A minibinder for RNA polymerase II transcription factor B subunit 2

One phenylalanine stood out on this target, because both helices of the starting minibinder and its tail converged on it. It belonged to RNA polymerase II transcription factor B subunit 2 from Pneumocystis jirovecii. All the structures and binding changes described here were computed, and none was observed in an experiment.

Target sequence: MSFKDNINDYLDQKLPKTTLLRLYKNPSTCLSVFRLLPSLAKQFIFSLLYYPDPFPLDDFDLLVKENTRKQAQALDRLCRIHIFEKKNDHIYFTENFKNEFLVALMGGLL

Starting binder: MSAFERFLAFLKDFYLKLFELRKEGEEAAKRSSNPAEARKRHRAALSKLFRRFRREMKSEHPEVVRELF

Folding the sequences together gives this model.
Amino acid sequence: MSFKDNINDYLDQKLPKTTLLRLYKNPSTCLSVFRLLPSLAKQFIFSLLYYPDPFPLDDFDLLVKENTRKQAQALDRLCRIHIFEKKNDHIYFTENFKNEFLVALMGGLL
Amino acid sequence: MSAFERFLAFLKDFYLKLFELRKEGEEAAKRSSNPAEARKRHRAALSKLFRRFRREMKSEHPEVVRELF
């Protein structure tokens, strides 16, 4: 288990949703969290970054080339740390993270 | 233009293609006498678009892949 995987587990297990959503109001925090995500989760984020609506869960397997188990694990991780929300058979990209991550990318925080 | 600016332009272009494909799929479903077949064709088109997106991200934006992944 890599150091990045341990940090992601900590975020999931130690921080309440309201605290995470407040942290996501800071662009550099969003970028730091993103850098610690597994590669598959990063791919999901870039696939949906400019998608304007919730994405149908039934079509989610089209976003990446990976087996169903690895897809489900990455999606579950993103939902548990509230970058995505699963509801009504759709995936919603959490607006705080989406908007502030874009600010980090556009603002050259990298 | 920086590597990330080029990447963001790539994402915006992909989004426009995805948005147009979704609108076409919605119209096809409304007019189809066989909605299941219309959905199957739409999923095939989406699959092709996402395969191209993944391929181009790796081949045309290796700097961003190296930096972020």
């Amino acid at each position: 288990m890599s150091f990045k995987d341990n940090i992601n587990d900590y975020l999931d297990q130690k921080l309440p949703k309201t605290t995470l959503l407040r942290l996501y109001k800071n662009p550099s925090t969003c970028l730091s969290v993103f850098r610690l995500l597994p590669s598959l989760a990063k791919q999901f984020i870039f696939s949906l970054l400019y998608y304007p609506d919730p994405f149908p869960l039934d079509d989610f397997d089209l976003l990446v080339k990976e087996n169903t188990r690895k897809q489900a694990q990455a999606l579950d991780r993103l939902c548990r740390i509230h970058i995505f929300e699963k509801k009504n058979d759709h995936i919603y990209f959490t607006e705080n993270f989406k908007n502030e991550f874009l600010v980090a990318l556009m603002g050259g925080l990298l | 233009m920086s590597a990330f600016e080029r990447f963001l332009a790539f994402l915006k272009d992909f989004y426009l293609k995805l948005f147009e494909l979704r609108k076409e799929g919605e119209e096809a479903a409304k007019r189809s006498s066989n909605p299941a077949e219309a959905r199957k064709r739409h999923r095939a088109a989406l699959s092709k678009l996402f395969r191209r997106f993944r391929r181009e991200m790796k081949s045309e934006h290796p700097e961003v892949v190296r930096e972020l992944f």

That phenylalanine was the target's F46. The binder's first helix ran past it toward the target's Y50, Y51 and P52, while the second covered F55, L62 and L63 and offered arginines to D59. Each design was made from the best design so far and compared with it.

Design 1. Under F53V, predicted binding was preserved. The binder's F53, on the second helix, had rested against the target's F46, and the smaller valine made no lasting contact. That ring contact seemed dispensable, but with nothing gained, the starting design stayed.

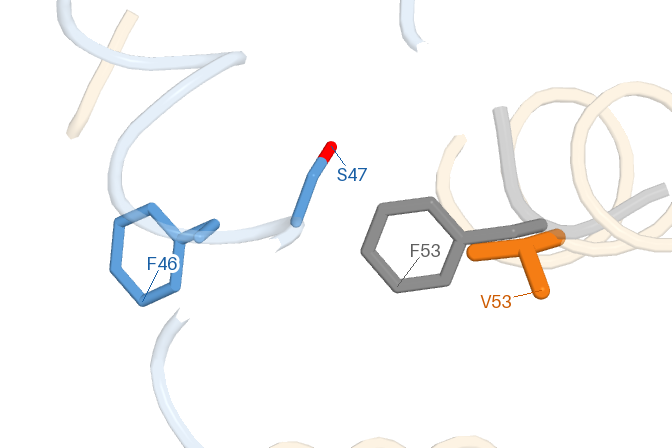
F53V beside the target's F46 and S47, with the old side chain gray, the new one orange and target residues blue. In every panel, a dashed line is a polar contact in that particular model; the text goes by what most predictions agree on, which may be fewer bonds.

Design 2. L8D and F69Y together made predicted binding stronger. On the first helix, D8 gave up leucine's contact with the target's L105, touched M106 and hydrogen-bonded to Y50. At the tail's end, Y69 kept a ring against the target's S39, K42 and F46 and added a hydrogen bond to Q43. Either new bond might have helped, and both substitutions were carried forward.

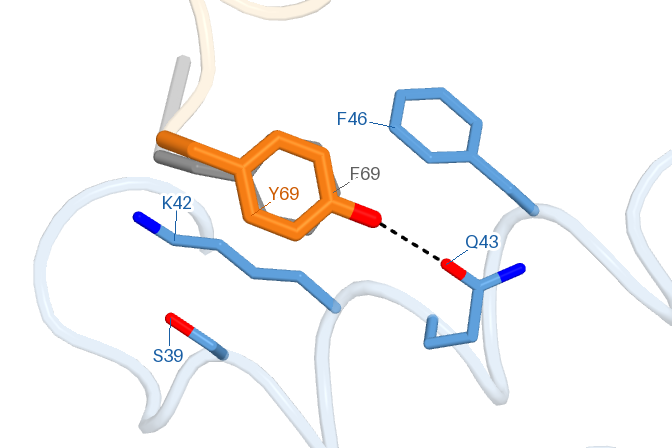
F69Y with the target's S39, K42, Q43 and F46.

Design 3. The F4R form was predicted to grip the target less tightly. Arginine still reached the target's L110 from the start of the first helix, but the binder's D8 lost its hydrogen bond to Y50, and K12 and Y15 lost contacts with Y50 and Y51. A charge on this greasy patch may have unsettled the helix.

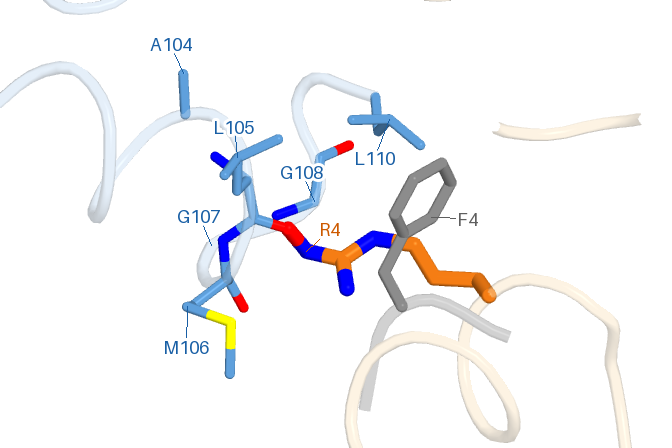
F4R among the target's L105, M106 and L110.

Design 4. With F7L and F50Y, modelled binding was essentially unchanged. The binder's residue 7 moved from the target's F46 to L105 and M106. The binder's new tyrosine hydrogen-bonded to the target's S47 backbone but left F55 and L62, and the bond from the binder's D8 disappeared. Gains and losses may have cancelled, and neither substitution was kept.

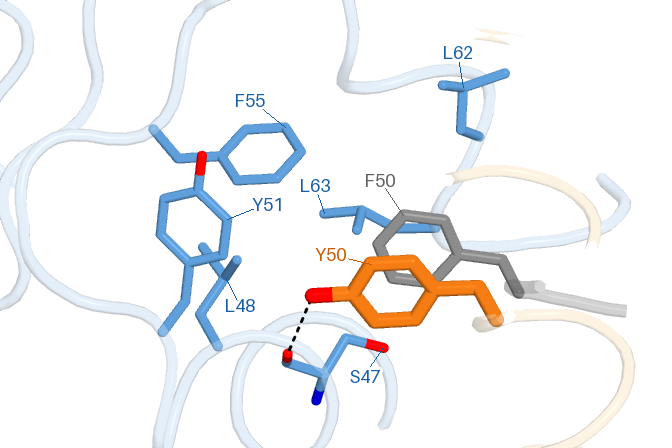
F50Y with the target's S47, F55, L62 and L63.

Design 5. F7M made predicted binding weaker. Methionine still touched the target's F46, but the binder's F53 came away from that ring, and R54 from Q43. The flexible chain perhaps gave its neighbours less support, although leucine, in a paired change, had shown that a ring was not indispensable here.

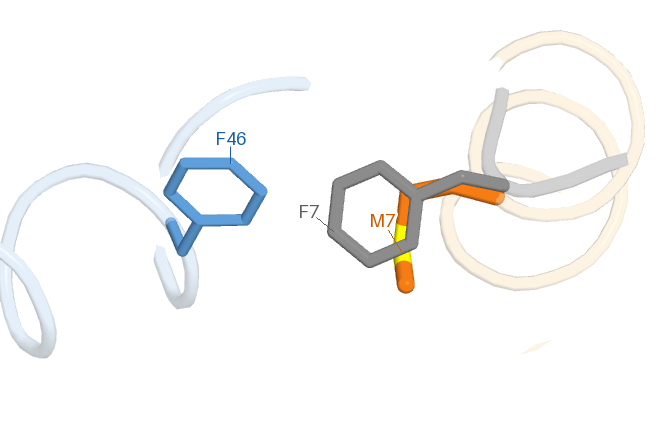
F7M against the target's F46.

Design 6. The form carrying E5V and F53I was expected to hold the target less tightly. The binder's E5 had only grazed the target's M106, F53 had lain against F46 and S47, and neither replacement kept a contact. Since valine had been tolerated at position 53, losing the ring was not a sufficient explanation, and the two effects could not be separated.

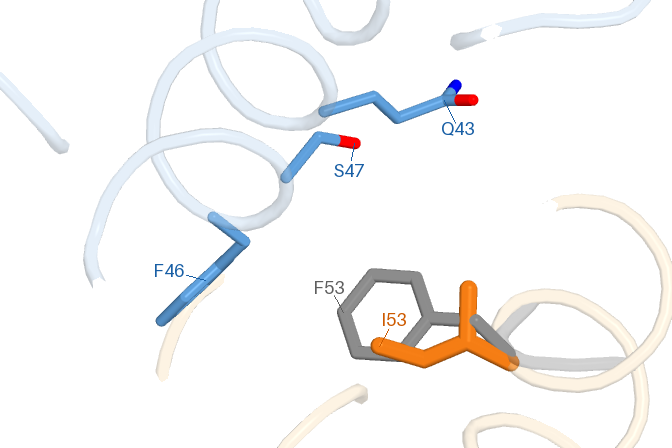
F53I near the target's Q43, F46 and S47.

Design 7. Predicted binding was much the same under F19V. Phenylalanine and valine alike just brushed the target's P52, so this first-helix position probably contributed little at that stage. The best design so far kept its phenylalanine.

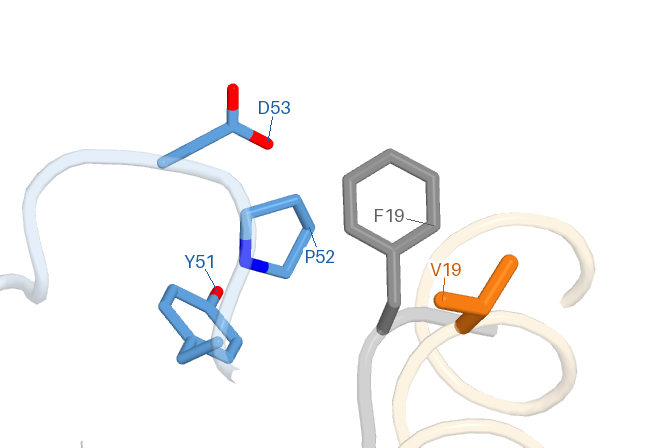
F19V beside the target's Y51, P52 and D53.

Design 8. R22E weakened computed binding. Glutamate kept arginine's contact with the target's Y51 and reached F55 and P56, but it put a negative charge near D59, which lost its salt bridge to the binder's R43. Repulsion plausibly outweighed the added contacts.

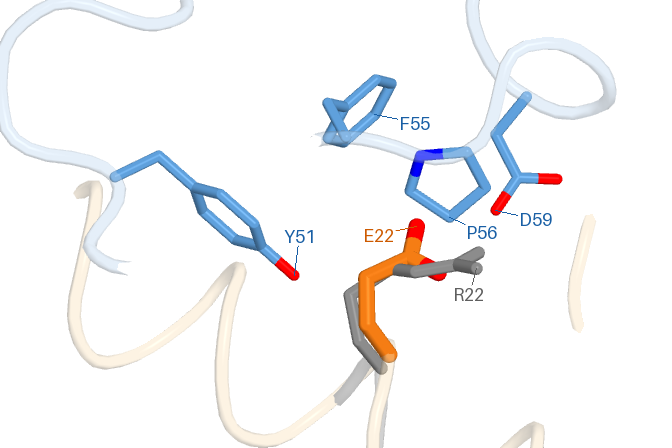
R22E with the target's Y51, F55, P56 and D59.

Design 9. With R22G and R39N, the binder was predicted to grip less tightly. Glycine left the target's Y51 behind, and asparagine, on the second helix, could not replace the salt bridge to D59. Glycine also tends to destabilize helices, so there were several possible causes.

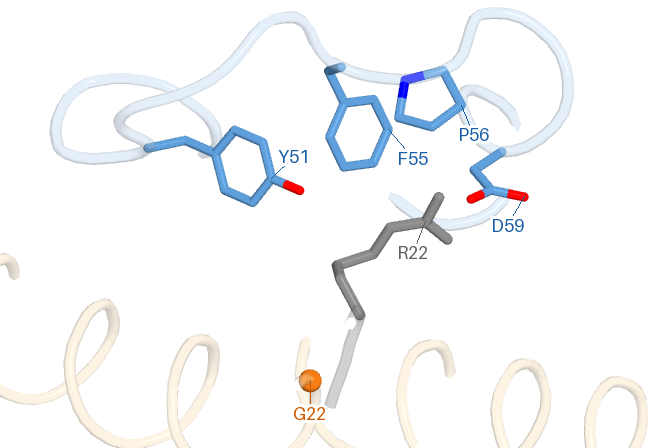
R22G near the target's Y51, F55, P56 and D59.

Design 10. Modelled binding was impaired under R22Y and F53S. The new tyrosine lay against the target's Y51, F55 and P56 and hydrogen-bonded to D59, while serine gave up the contacts with F46 and S47. More contacts at position 22 did not make the pair an improvement, though neither substitution could be blamed alone.

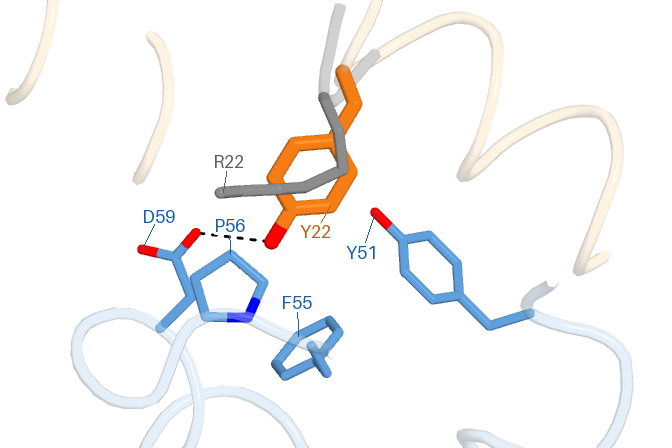
R22Y with the target's Y51, F55, P56 and D59.

Design 11. L11Q made predicted binding weaker. Glutamine stayed against the target's Y50 and added a hydrogen bond to the F46 backbone, but the binder's F53, R54 and M57 lost contacts nearby. This first-helix position between aromatic rings apparently suited a hydrophobic side chain better than an amide.

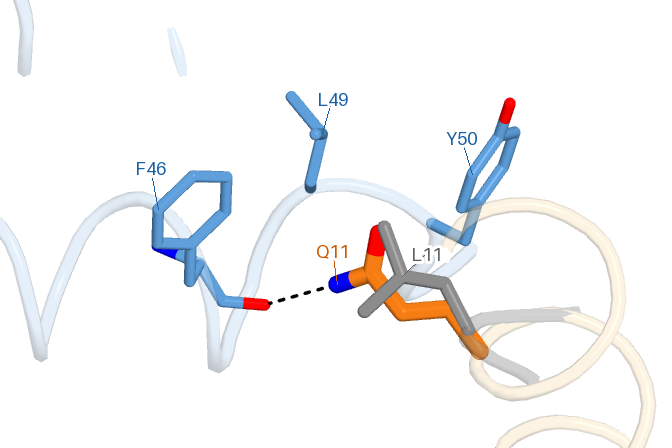
L11Q among the target's F46, L49 and Y50.

Design 12. The D8E form had a looser predicted grip. Glutamate retained the hydrogen bond to the target's Y50 but no longer touched M106. The charge was the same, so the shorter, less flexible aspartate probably just fitted better.

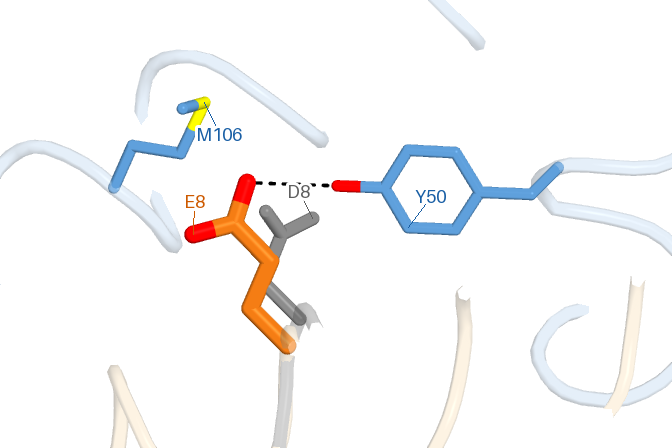
D8E with the target's Y50 and M106.

Design 13. Under F50L and Y69E, predicted binding was impaired. Leucine held on to the target's L62 and L63 but fell short of S47 and F55. Glutamate only skimmed the target's K4 and K42, abandoning tyrosine's ring contacts and its bond to Q43. The loss of either aromatic side chain could have been responsible.

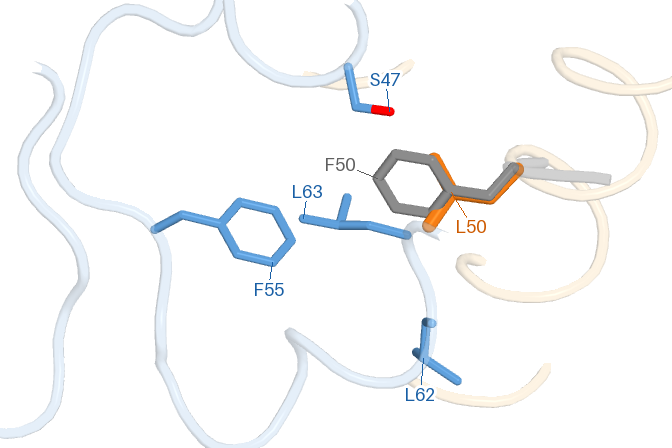
F50L with the target's S47, F55, L62 and L63.

Design 14. R22L made computed binding weaker. Leucine kept the contact with the target's Y51 and added P52, so the contacts did not explain the result. Every replacement at position 22 had removed a positive charge near the target's acidic D53 and D59, which suggested a shared cause.

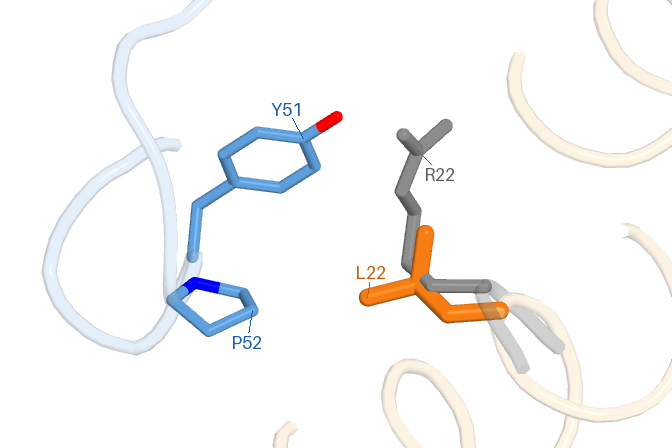
R22L by the target's Y51 and P52, with the old binder laid onto the new pose.

Design 15. The F53R form was predicted to hold on less tightly. Arginine hydrogen-bonded to the target's S47 but left F46, and the binder's R54 lost touch with Q43. Given that valine had been tolerated, the likelier problem was a long, charged side chain in largely nonpolar surroundings.

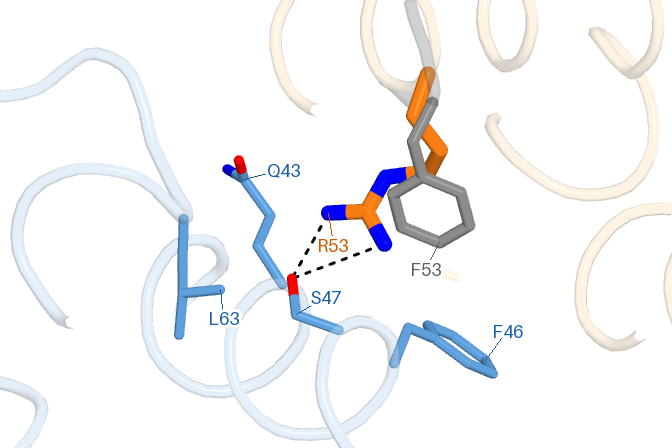
F53R with the target's Q43, F46, S47 and L63.

Design 16. Predicted binding was improved under F14H. On the first helix, phenylalanine had hardly reached the target's S47, whereas histidine hydrogen-bonded to its backbone. A smaller ring with polar nitrogens seemed well matched to that exposed backbone, and this became the best design so far.

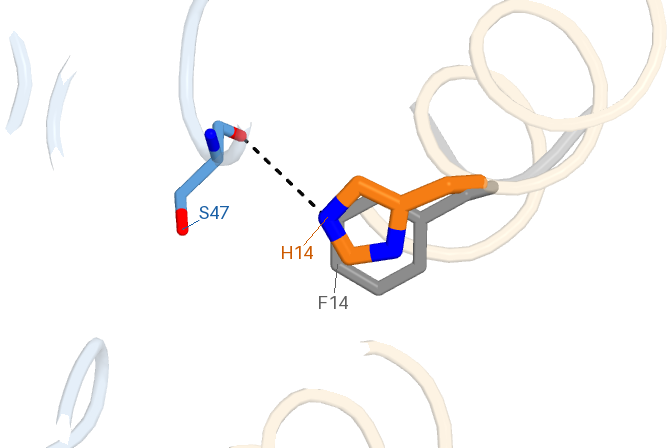
F14H beside the target's S47.

Design 17. Y69F made predicted binding weaker. The ring still lay against the target's S39, K42 and F46, but without a hydroxyl it could touch Q43 and no longer bond to it. This reversal isolated one half of design 2 and suggested that the hydroxyl had been useful. Tyrosine stayed.

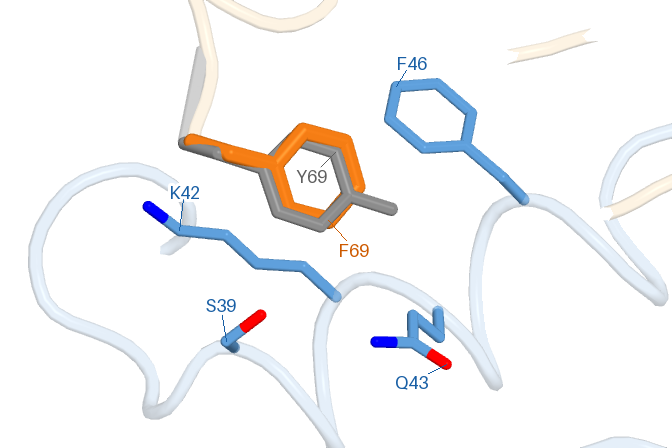
Y69F with the target's S39, K42, Q43 and F46.

Design 18. The L68S form was predicted to grip the target more tightly. In the tail, leucine had nestled against the target's F34, F46 and L110. Serine instead hydrogen-bonded to the R35 backbone, and its own backbone bonded to the target's K4. Meanwhile the binder's L11 gained contact with F46, and R22 with F55. A small polar residue may have let the binder settle differently, and S68 was kept.

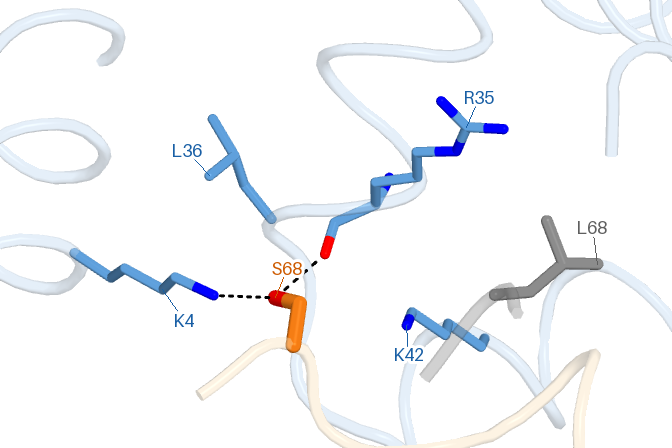
L68S with the target's K4, R35, L36 and K42, the old binder laid onto the new pose.

Design 19. Under Y15A, modelled binding was improved. Tyrosine had spanned the target's Y50, Y51 and P52, and alanine touched only Y50. However, the binder's D8 now lay against Y50, H14 gained a hydrogen bond to S47, and F19 met P52. Removing bulk probably let the first helix seat more closely, and A15 was kept.

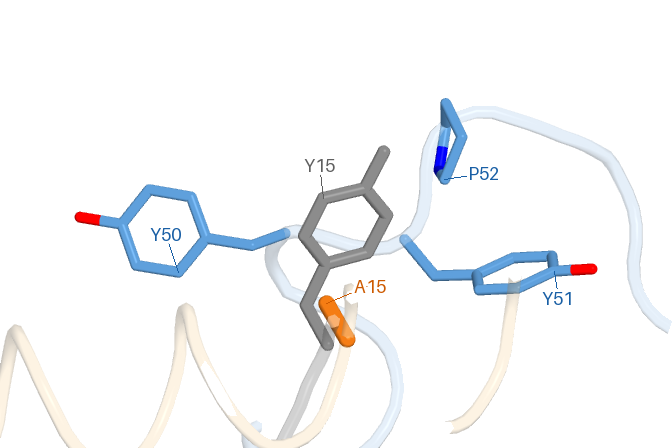
Y15A with the target's Y50, Y51 and P52.

Design 19 was the best overall. It carried L8D, F14H, Y15A, L68S and F69Y, its predicted binding was far better than that of the start, and its interface was modelled with confidence.

Final binder: MSAFERFDAFLKDHALKLFELRKEGEEAAKRSSNPAEARKRHRAALSKLFRRFRREMKSEHPEVVRESY

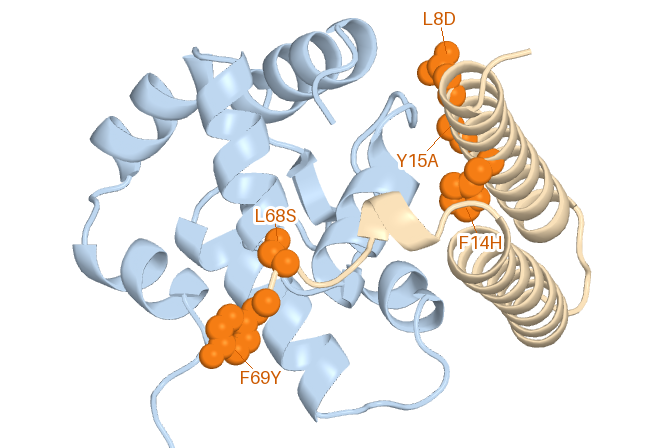
The final complex, with the target pale blue, the binder pale orange and the side chains that differ from the start as orange spheres.

So what did this target want? The predictions favored a hydrophobic centre, with the binder's F7 and L11 on the target's F46, F4 against L105 and M106, and L46 and F50 over F55 and L62. Around it they favored compact polar side chains, with the binder's D8 bonding to the target's Y50 and H14 to S47, and a small residue at binder position 15. Toward the target's acidic D59, the best design retained its arginines at 22, 39 and 43.

In the binder's tail, the predictions favored serine over leucine at 68 and tyrosine over phenylalanine at 69. The tyrosine was tested before the tail rearranged, however, and in the final model the binder's V64 to S68 made the tail's contacts.

The changes to avoid, by these predictions, were a positive charge at binder position 4 or 53, methionine at 7, a longer acid at 8, an amide at 11 and the loss of arginine at 22. An added hydrogen bond was no guarantee of better predicted binding, and seemed to help most where it left the neighbouring hydrophobic contacts undisturbed.